Nanobody replacements against a gelsolin-like protein

The target is a gelsolin-like domain-containing protein from a Candidatus Helarchaeota archaeon.

Target sequence: MSEPKIYHVIKGKLVEIKSAIFANGDSYVVEDPNRKILWIWIGSKSTVDEKFAAAEITQSELIKEHREFEIKSIEEGNEPNEFLDLFGESIKFVEGDVHSLLKHRENK

Starting nanobody, numbered sequentially along the chain: QVQLVESGGGLVQAGGSLRLSCGASGTLDSFLFMGWYRQASGKQRELVASISQGGSTSYADSVKGRFTISRDNAKNTVYLQMNSLKPEDTAVYYCKAILAFPTDDNSYWGQGTQVTVSS

Predicted starting complex, target first:
């Protein structure tokens, strides 16, 4: 059984992360191999540019390995049960964005 | 293969209104997102409005409250209603689409339509 993979969308790139912690200023891509869906989770405070870019990068970065997959977008707060079931109670939604997260990591 | 054709551009006085249309050769349900970009002379192209497959809309701060994106599935058309136009809205406006299915093609763009707002 394949586990879902989570990617953080950072400046036009997908960066794999291990924890389902979704910041409301950013977008994320989740591979759901059992349903054959690429979920694009869009934070409520992300810009219109970031929302559209997440969809573009999903197509450009993941298409070769996911030709049988469907791509679906999720607005924060409207998560389908199928998406939530991937993570159960481990999913967390937080305030913030990629700059805040990257700066904290670099300053450790 | 998807084709996008913009129309509705033109010359309008400041404070006026204009409606742009983006006609698609395929069904709108095939698109994950559609959006309107604009490019003013000497500037980078910027996304001003988007609409998702589910109908959710988003706007750049510079156009919120003045521009409205909408779709008509029966006509396979996405619209940009532009109200309270300002000279700084002068640009070539482009329609763009991203499919809800993986594809080898790059993003789909229209050829653009000129909007000129006179003071």
């Amino acid at each position: 059984m394949s586990e879902p993979k989570i990617y953080h969308v950072i400046k036009g790139k997908l960066v794999e992360i291990k924890s389902a912690i979704f910041a409301n200023g950013d977008s994320y891509v989740v591979e759901d191999p059992n349903r054959k869906i690429l979920w694009i989770w869009i934070g409520s405070k992300s810009t219109v540019d970031e929302k559209f870019a997440a969809a573009e990068i999903t197509q450009s970065e993941l298409i070769k390995e996911h030709r049988e997959f469907e791509i679906k977008s999720i607005e924060e707060g409207n998560e389908p049960n199928e998406f939530l079931d991937l993570f159960g109670e481990s999913i967390k939604f937080v305030e913030g964005d990629v700059h805040s997260l990257l700066k904290h990591r670099e300053n450790k | 293969q998807v084709q996008l054709v913009e129309s509705g551009g033109g010359l309008v006085q400041a404070g006026g209104s204009l409606r742009l249309s983006c006609g698609a050769s395929g069904t709108l349900d095939s698109f994950l997102f559609m959006g309107w970009y604009r490019q003013a002379s000497g500037k980078q192209r910027e996304l001003v409005a988007s609409i998702s497959q589910g109908g959710s809309t988003s706007y750049a701060d510079s156009v919120k409250g003045r521009f409205t994106i909408s779709r008509d599935n029966a006509k396979n058309t996405v619209y940009l209603q532009m109200n309270s136009l300002k000279p700084e809205d002068t640009a070539v406006y482009y329609c763009k689409a991203i499919l809800a299915f993986p594809t080898d093609d790059n993003s789909y763009w229209g050829q653009g339509t000129q909007v000129t707002v006179s003071s």

All structures and binding outcomes here come from computer prediction, not measurement.

What happens when the nanobody's Ser58, in CDR2, becomes Ala? Computed binding is about unchanged. The serine rests against the target's Val48 and hydrogen-bonds to its Lys51. Alanine has no hydroxyl for that bond, but the variant cannot be placed reliably, so its contacts are unknown. The starting design remains the baseline.

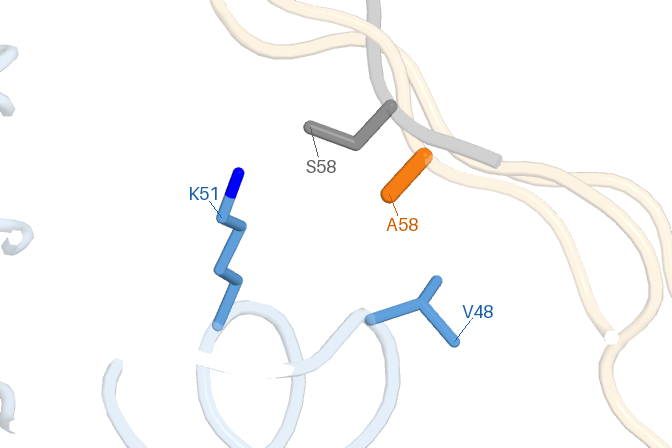
Ser58 to Ala near the target's Val48 and Lys51, with the old side chain gray, the new one orange and target residues blue. In every panel, a dashed line is a polar contact in that particular model; only those that persist from model to model count as bonds in the text.

What does Ala100 to Arg do in CDR3? It is expected to help. Both residues form a backbone-to-backbone hydrogen bond with Ile71 in a target strand, and arginine adds a salt bridge to neighboring Glu70. That added charge pairing probably explains the gain, and this variant becomes the baseline.

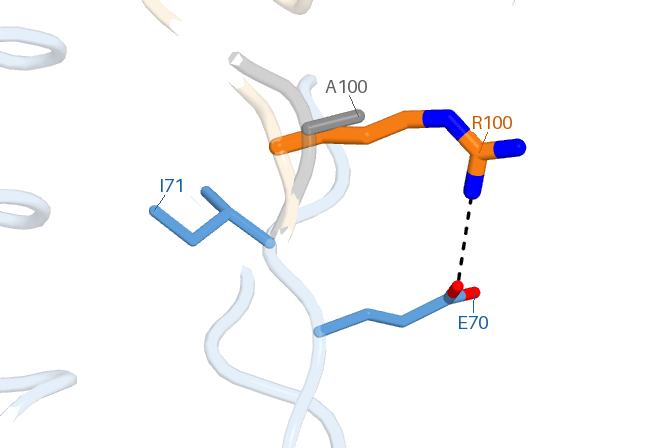
Ala100 to Arg beside the target's Glu70 and Ile71.

How does Asp104 to Asn, further along CDR3, fare? It is predicted to be tolerated, with no real change. Asp104 forms a salt bridge with the target's Arg67 in the starting design but only grazes it in the current baseline, as does asparagine. The charge seems to matter little, and the baseline stays.

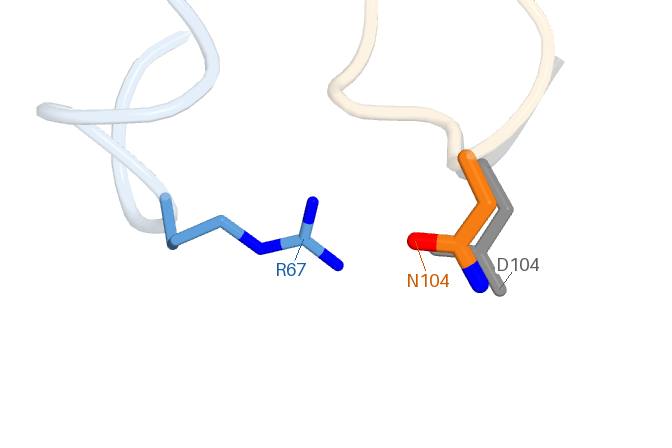
Asp104 to Asn near the target's Arg67.

And Asp104 to Trp? The predicted effect is negative. The aspartate's faint contact with the target's Arg67 gives way to an uncertain binding arrangement. Since asparagine is accepted here, tryptophan's bulk or hydrophobicity is a likelier cause than the lost charge. Asp104 is kept.

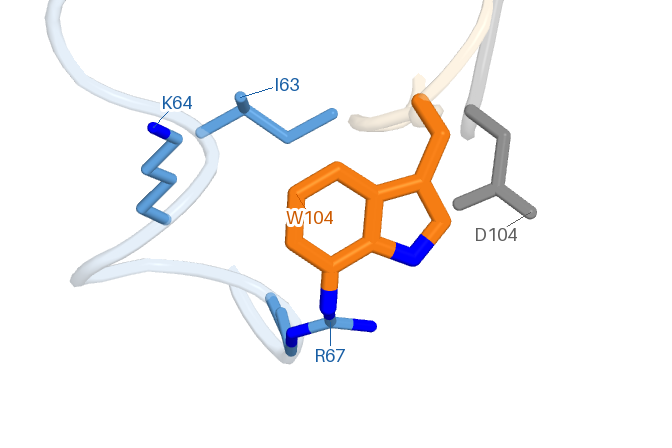
Asp104 to Trp with the target's Ile63, Lys64 and Arg67.

What comes of combining Leu32 to Phe, Phe33 to Lys, Ser52 to Phe and Pro102 to Leu? Computed binding goes down sharply. In the baseline's CDR1, Leu32 lies against the target's Ala55, Ile71 and Lys72, and Phe33 against its Ile42, Phe52, Ala55 and Ser73. Ser52 in CDR2 brushes the target's Ser73, and Pro102 in CDR3 meets its Ile63 and Arg67. The variant has no dependable placement. Lysine on a largely nonpolar patch is a plausible problem, but no replacement can be singled out, and none is kept.

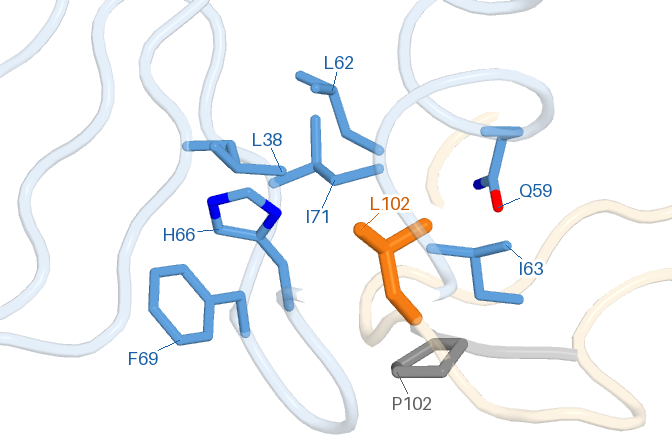
Pro102 to Leu among target residues including Gln59, Ile63, Phe69 and Ile71.

What about Ser56 to Val, Ile98 to Met, Pro102 to Leu and Thr103 to Pro together? The set is predicted to be very damaging. Ser56 in CDR2 hydrogen-bonds to the target's Glu75, which a valine side chain cannot do. Ile98 in CDR3 sits on the target helix at Phe52, Ala55, Glu56 and Gln59, while Thr103 just reaches that Gln59. Changing these along with Pro102 may reshape the loop, but the modelled complex is too uncertain to tell. The baseline stands.

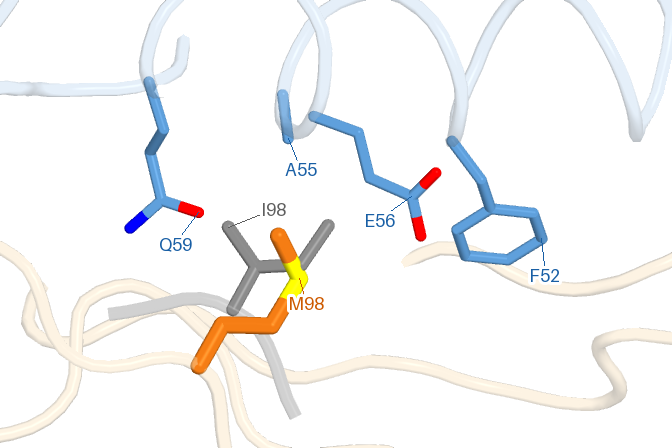
Ile98 to Met against the target's Phe52, Ala55, Glu56 and Gln59.

What is the effect of Lys96 to Asn, at the base of CDR3? It is expected to hurt badly. Lysine lies along the target's Phe52 and forms a salt bridge with its Glu56. No trustworthy arrangement emerges with asparagine, which is short and neutral and probably cannot fill either role. Lys96 stays.

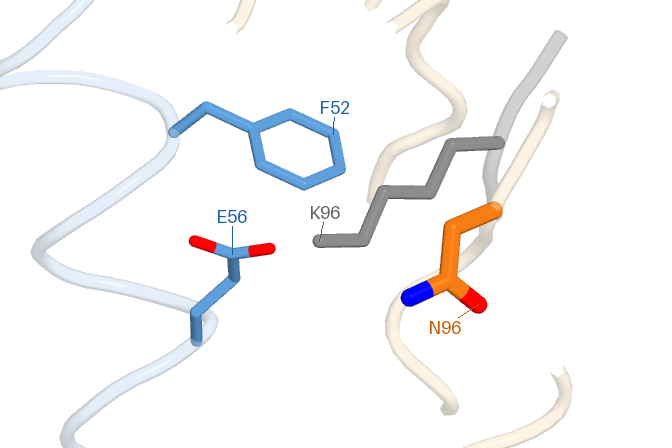
Lys96 to Asn beside the target's Phe52 and Glu56.

How does Pro102 to Tyr turn out? Computed binding goes up substantially. Proline contacts the target's Ile63 and Arg67, and tyrosine keeps both while also reaching Lys64. Its broad ring likely covers more of this helix end, where the isoleucine and the long stems of lysine and arginine offer nonpolar surface. This is the new baseline.

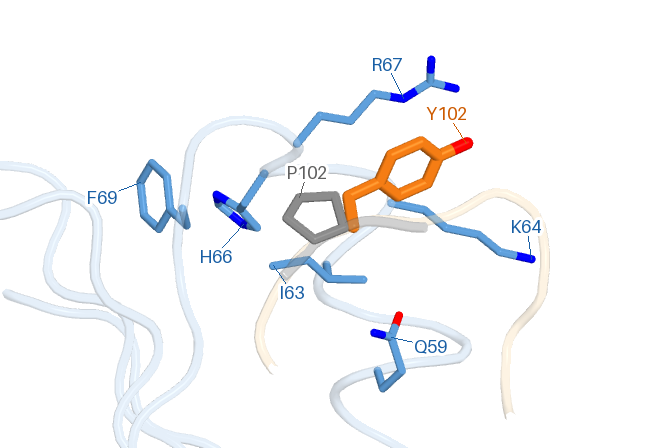
Pro102 to Tyr with target residues including Ile63, Lys64 and Arg67.

What follows from Leu32 to Gln? The predicted effect is strongly negative. Glutamine still touches the target's Lys72 and hydrogen-bonds to its Ser73, but loses leucine's contacts with Ala55 and Ile71. The new bond apparently cannot make up for the nonpolar fit between the target's helix and strand, and Leu32 is retained.

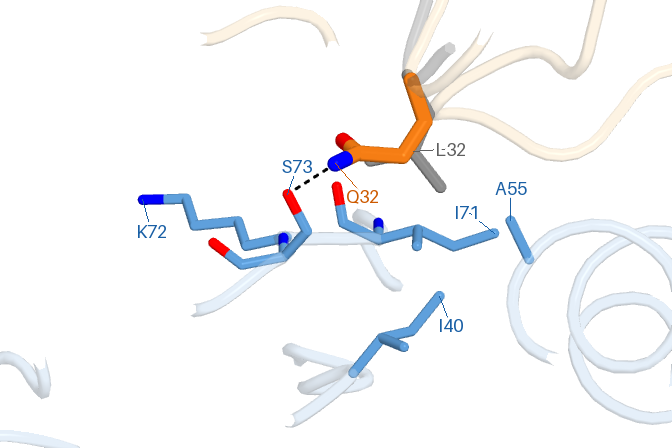
Leu32 to Gln near the target's Ala55, Ile71, Lys72 and Ser73.

How do Phe33 to Met, Met34 to Val, Ser58 to Ala and Phe101 to Tyr work together? The combination is predicted to be advantageous. Met33 keeps contact with the target's Phe52 and Ala55 but gives up Ile42 and Ser73. Val34, like the methionine before it, only skims the target's Phe52. Ala58 rests against the target's Val48 and Lys51 without the hydrogen bond. Tyr101 preserves a backbone hydrogen bond to the target's Gln59 but no longer leans on Glu70. These contacts do not explain the gain, and no single replacement can be credited. All four enter the baseline.

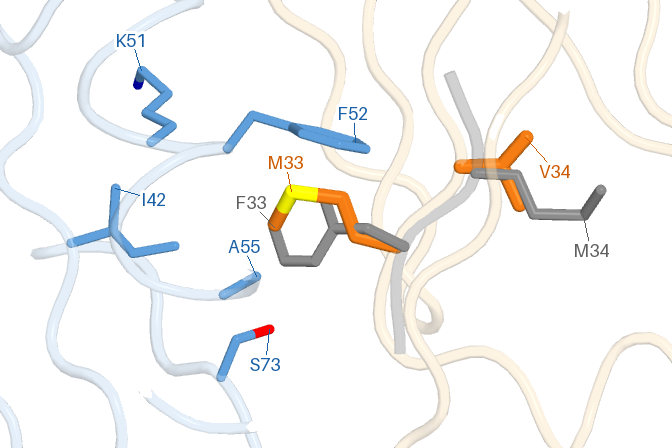
Phe33 to Met and Met34 to Val with the target's Ile42, Lys51, Phe52, Ala55 and Ser73.

What does Met33 to Trp do? Computed binding drops steeply. Tryptophan keeps the contacts with the target's Phe52 and Ala55 and adds Lys51. Elsewhere, the nanobody's Ala58 loses touch with that lysine, and its Leu99 gains a backbone hydrogen bond to the target's Gln59. Since phenylalanine and methionine both fit here, the larger double ring may be crowding the site. Met33 remains.

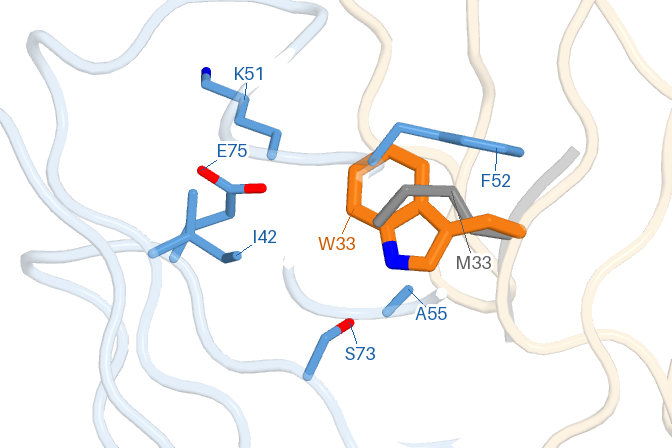
Met33 to Trp among target residues including Lys51, Phe52 and Ala55.

What happens with Thr103 to Ser? The predicted effect is neutral. Either residue makes only glancing contact with the target's Gln59, so threonine's extra methyl group seems to contribute little. The baseline is unchanged.

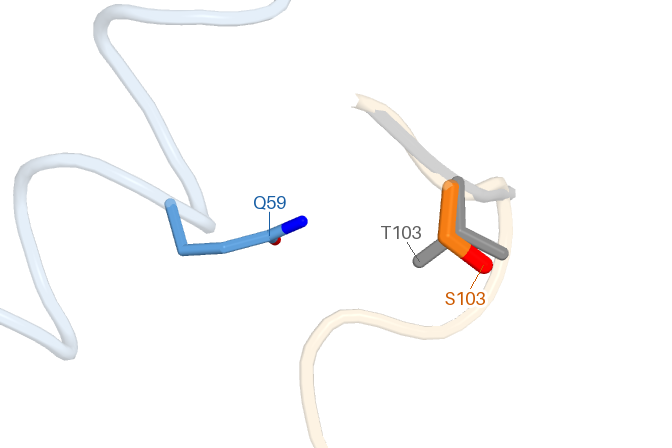
Thr103 to Ser near the target's Gln59.

And Ala58 to Ser, restoring the starting residue? Computed binding holds about level. Both side chains sit against the target's Val48 and Lys51, and serine's earlier hydrogen bond does not return. Either small residue appears to suit the site, which suggests that Ala58 did not drive the earlier combined gain. The baseline keeps alanine.

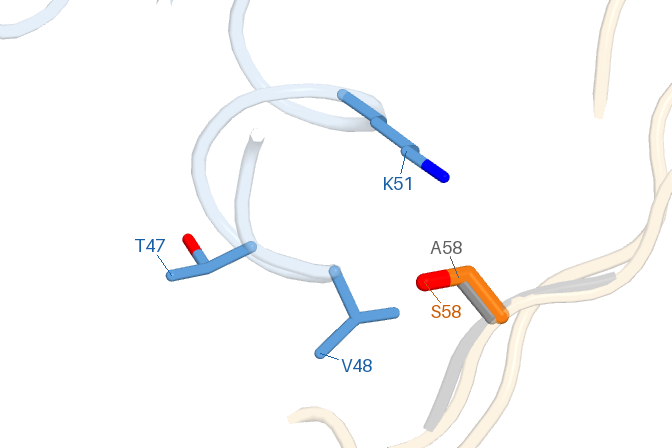
Ala58 to Ser beside the target's Thr47, Val48 and Lys51.

What results from Met33 to Phe, Val34 to Met, Ala58 to Asp and Tyr102 to Val? Together they are expected to hurt greatly. Phe33 adds contacts with the target's Lys51 and Ser73, Met34 remains marginal, and Asp58 forms a salt bridge with the same Lys51. Val102 keeps the target's Ile63 but trades Lys64 and Arg67 for His66, Phe69 and Ile71, with backbone hydrogen bonds to Glu68 and Phe69.

The nanobody's Asp104 regains its salt bridge, among other new contacts, but Leu32 loses the target's Ala55 and Ser56 loses its Glu75. The many additions may reflect a shifted, poorer fit, though the responsible replacement is not isolated. The variant is set aside.

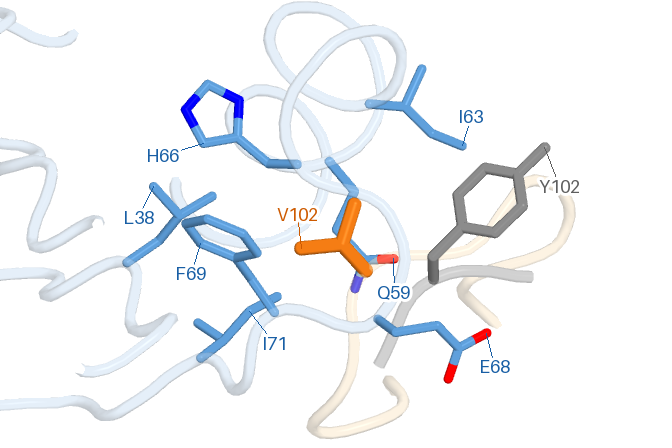
Tyr102 to Val with target residues including Ile63, His66, Glu68, Phe69 and Ile71.

How do Leu32 to Ser, Ile98 to Arg, Tyr101 to Leu and Tyr102 to Phe fare as a group? The predicted effect is heavily negative. The model cannot settle where this variant sits, so its contacts are unknown. Serine removes much of Leu32's nonpolar surface, and arginine brings a charge to where Ile98 meets the target's Phe52 and Ala55. Either could be costly, and the effects of replacing the tyrosines, which contact the target's Gln59 and helix end, cannot be separated out. Nothing is carried forward.

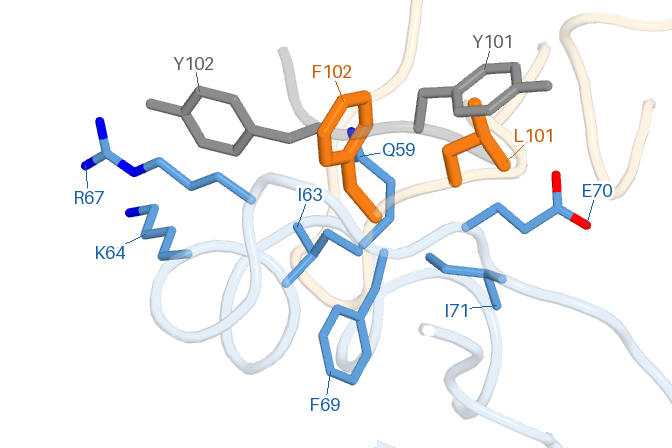
Tyr102 to Phe and Tyr101 to Leu, overlaid on the baseline complex near the target's Gln59, Ile63, Lys64, Arg67 and Glu70.

What about Ser50 to Lys, Ser56 to Gly, Tyr59 to Trp and Tyr102 to Arg? Computed binding falls a long way. The nanobody is modelled in a different position. Lys50 pairs with the target's Asp85, whereas serine rested on its Phe52, and Gly56 bonds through its backbone to the target's Asn81 instead of contacting Glu75. Trp59 has no consistent partner, where tyrosine grazed the target's Val48. Arg102 leaves the helix end and hydrogen-bonds to the target backbone at Glu89 and Ile91. These polar contacts seem a poor substitute for the original site, and the baseline holds.

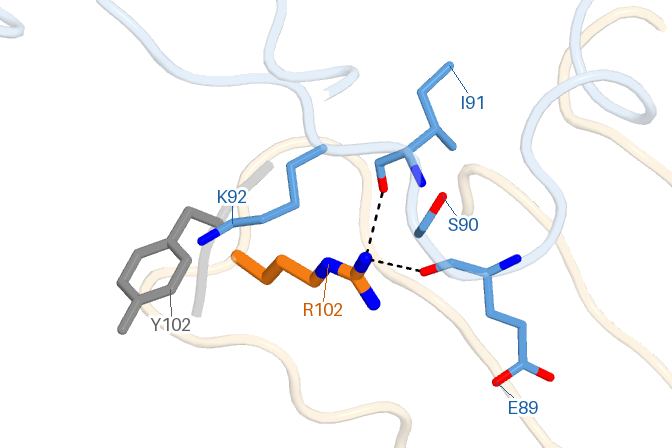
Tyr102 to Arg near the target's Glu89, Ser90, Ile91 and Lys92, with the baseline nanobody overlaid on the variant.

What is the outcome of Ile98 to Val, Arg100 to Gly, Tyr101 to Phe and Tyr102 to Pro? This set is predicted to be severely damaging. Val98 no longer reaches the target's Glu56, Gly100 loses the salt bridge to its Glu70, and Pro102 loses its Lys64. The nanobody's Ser50 also parts from the target's Phe52. Backbone hydrogen bonds at nanobody positions 100 and 101 survive and Leu99 gains one, so the lost side-chain contacts are the likelier cause, in line with the earlier gains from Arg100 and Tyr102. The baseline is kept.

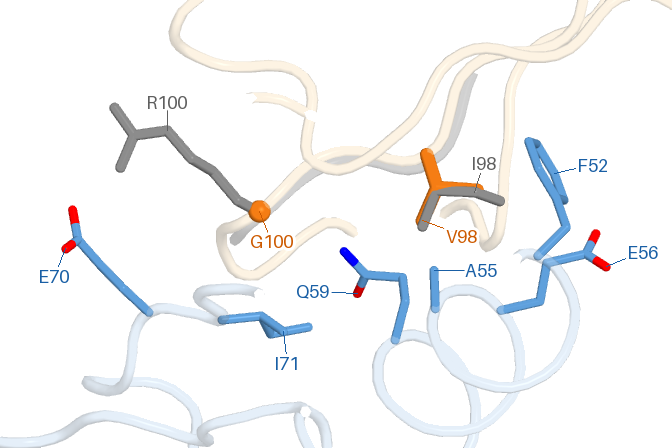
Ile98 to Val and Arg100 to Gly with the target's Phe52, Ala55, Glu56, Gln59, Glu70 and Ile71.

What does Leu32 to Lys do? It is expected to hurt severely. Leucine nestles against the target's Ala55, Ile71, Lys72 and Ser73, whereas the lysine variant has no reliable placement. As with glutamine, a polar tip probably suits this spot poorly, and the target's Lys72 may also repel it. Leu32 stays.

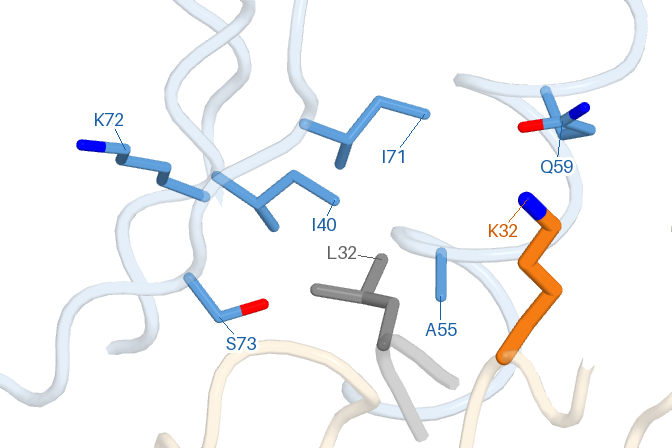
Leu32 to Lys among target residues including Ala55, Ile71, Lys72 and Ser73.

The best design overall carries Phe33 to Met, Met34 to Val, Ser58 to Ala, Ala100 to Arg, Phe101 to Tyr and Pro102 to Tyr. Its predicted binding is far better than the starting design's, and its interface is modelled with confidence.

Final nanobody: QVQLVESGGGLVQAGGSLRLSCGASGTLDSFLMVGWYRQASGKQRELVASISQGGSTAYADSVKGRFTISRDNAKNTVYLQMNSLKPEDTAVYYCKAILRYYTDDNSYWGQGTQVTVSS

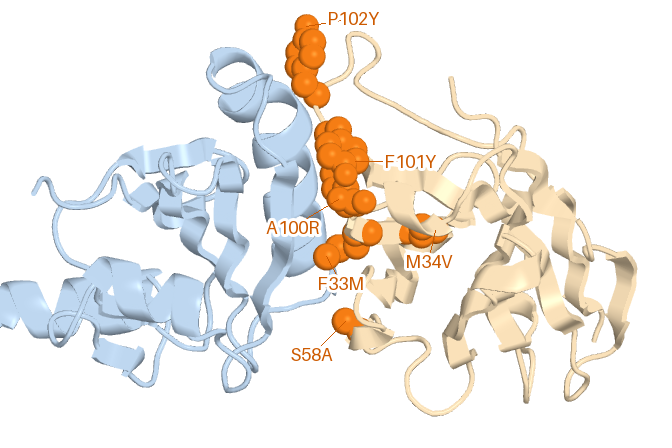
The whole final complex, with the target pale blue, the nanobody pale orange and side chains that differ from the start as orange spheres.

So what does this target want from a binder? The predictions favor largely nonpolar cover for its helix around Phe52 and Ala55, supplied by the nanobody's Leu32, Met33 and Ile98, with Tyr37, Leu47 and Ser50 also meeting that phenylalanine. They favor long, positive side chains at nanobody positions 96 and 100, paired with the target's Glu56 and Glu70, and tyrosine at 102 against its Ile63, Lys64 and Arg67. The best design also holds backbone hydrogen bonds from positions 100 and 101 to the target's Ile71 and Gln59, and a hydrogen bond from Ser56 to its Glu75.

There is room on the nanobody for alanine or serine at 58, threonine or serine at 103, and aspartate or asparagine at 104. The predictions argue against polar or charged side chains at 32, tryptophan at 33 or 104, and a short neutral residue at 96. They also give no reason to trade the nonpolar fit for extra hydrogen bonds.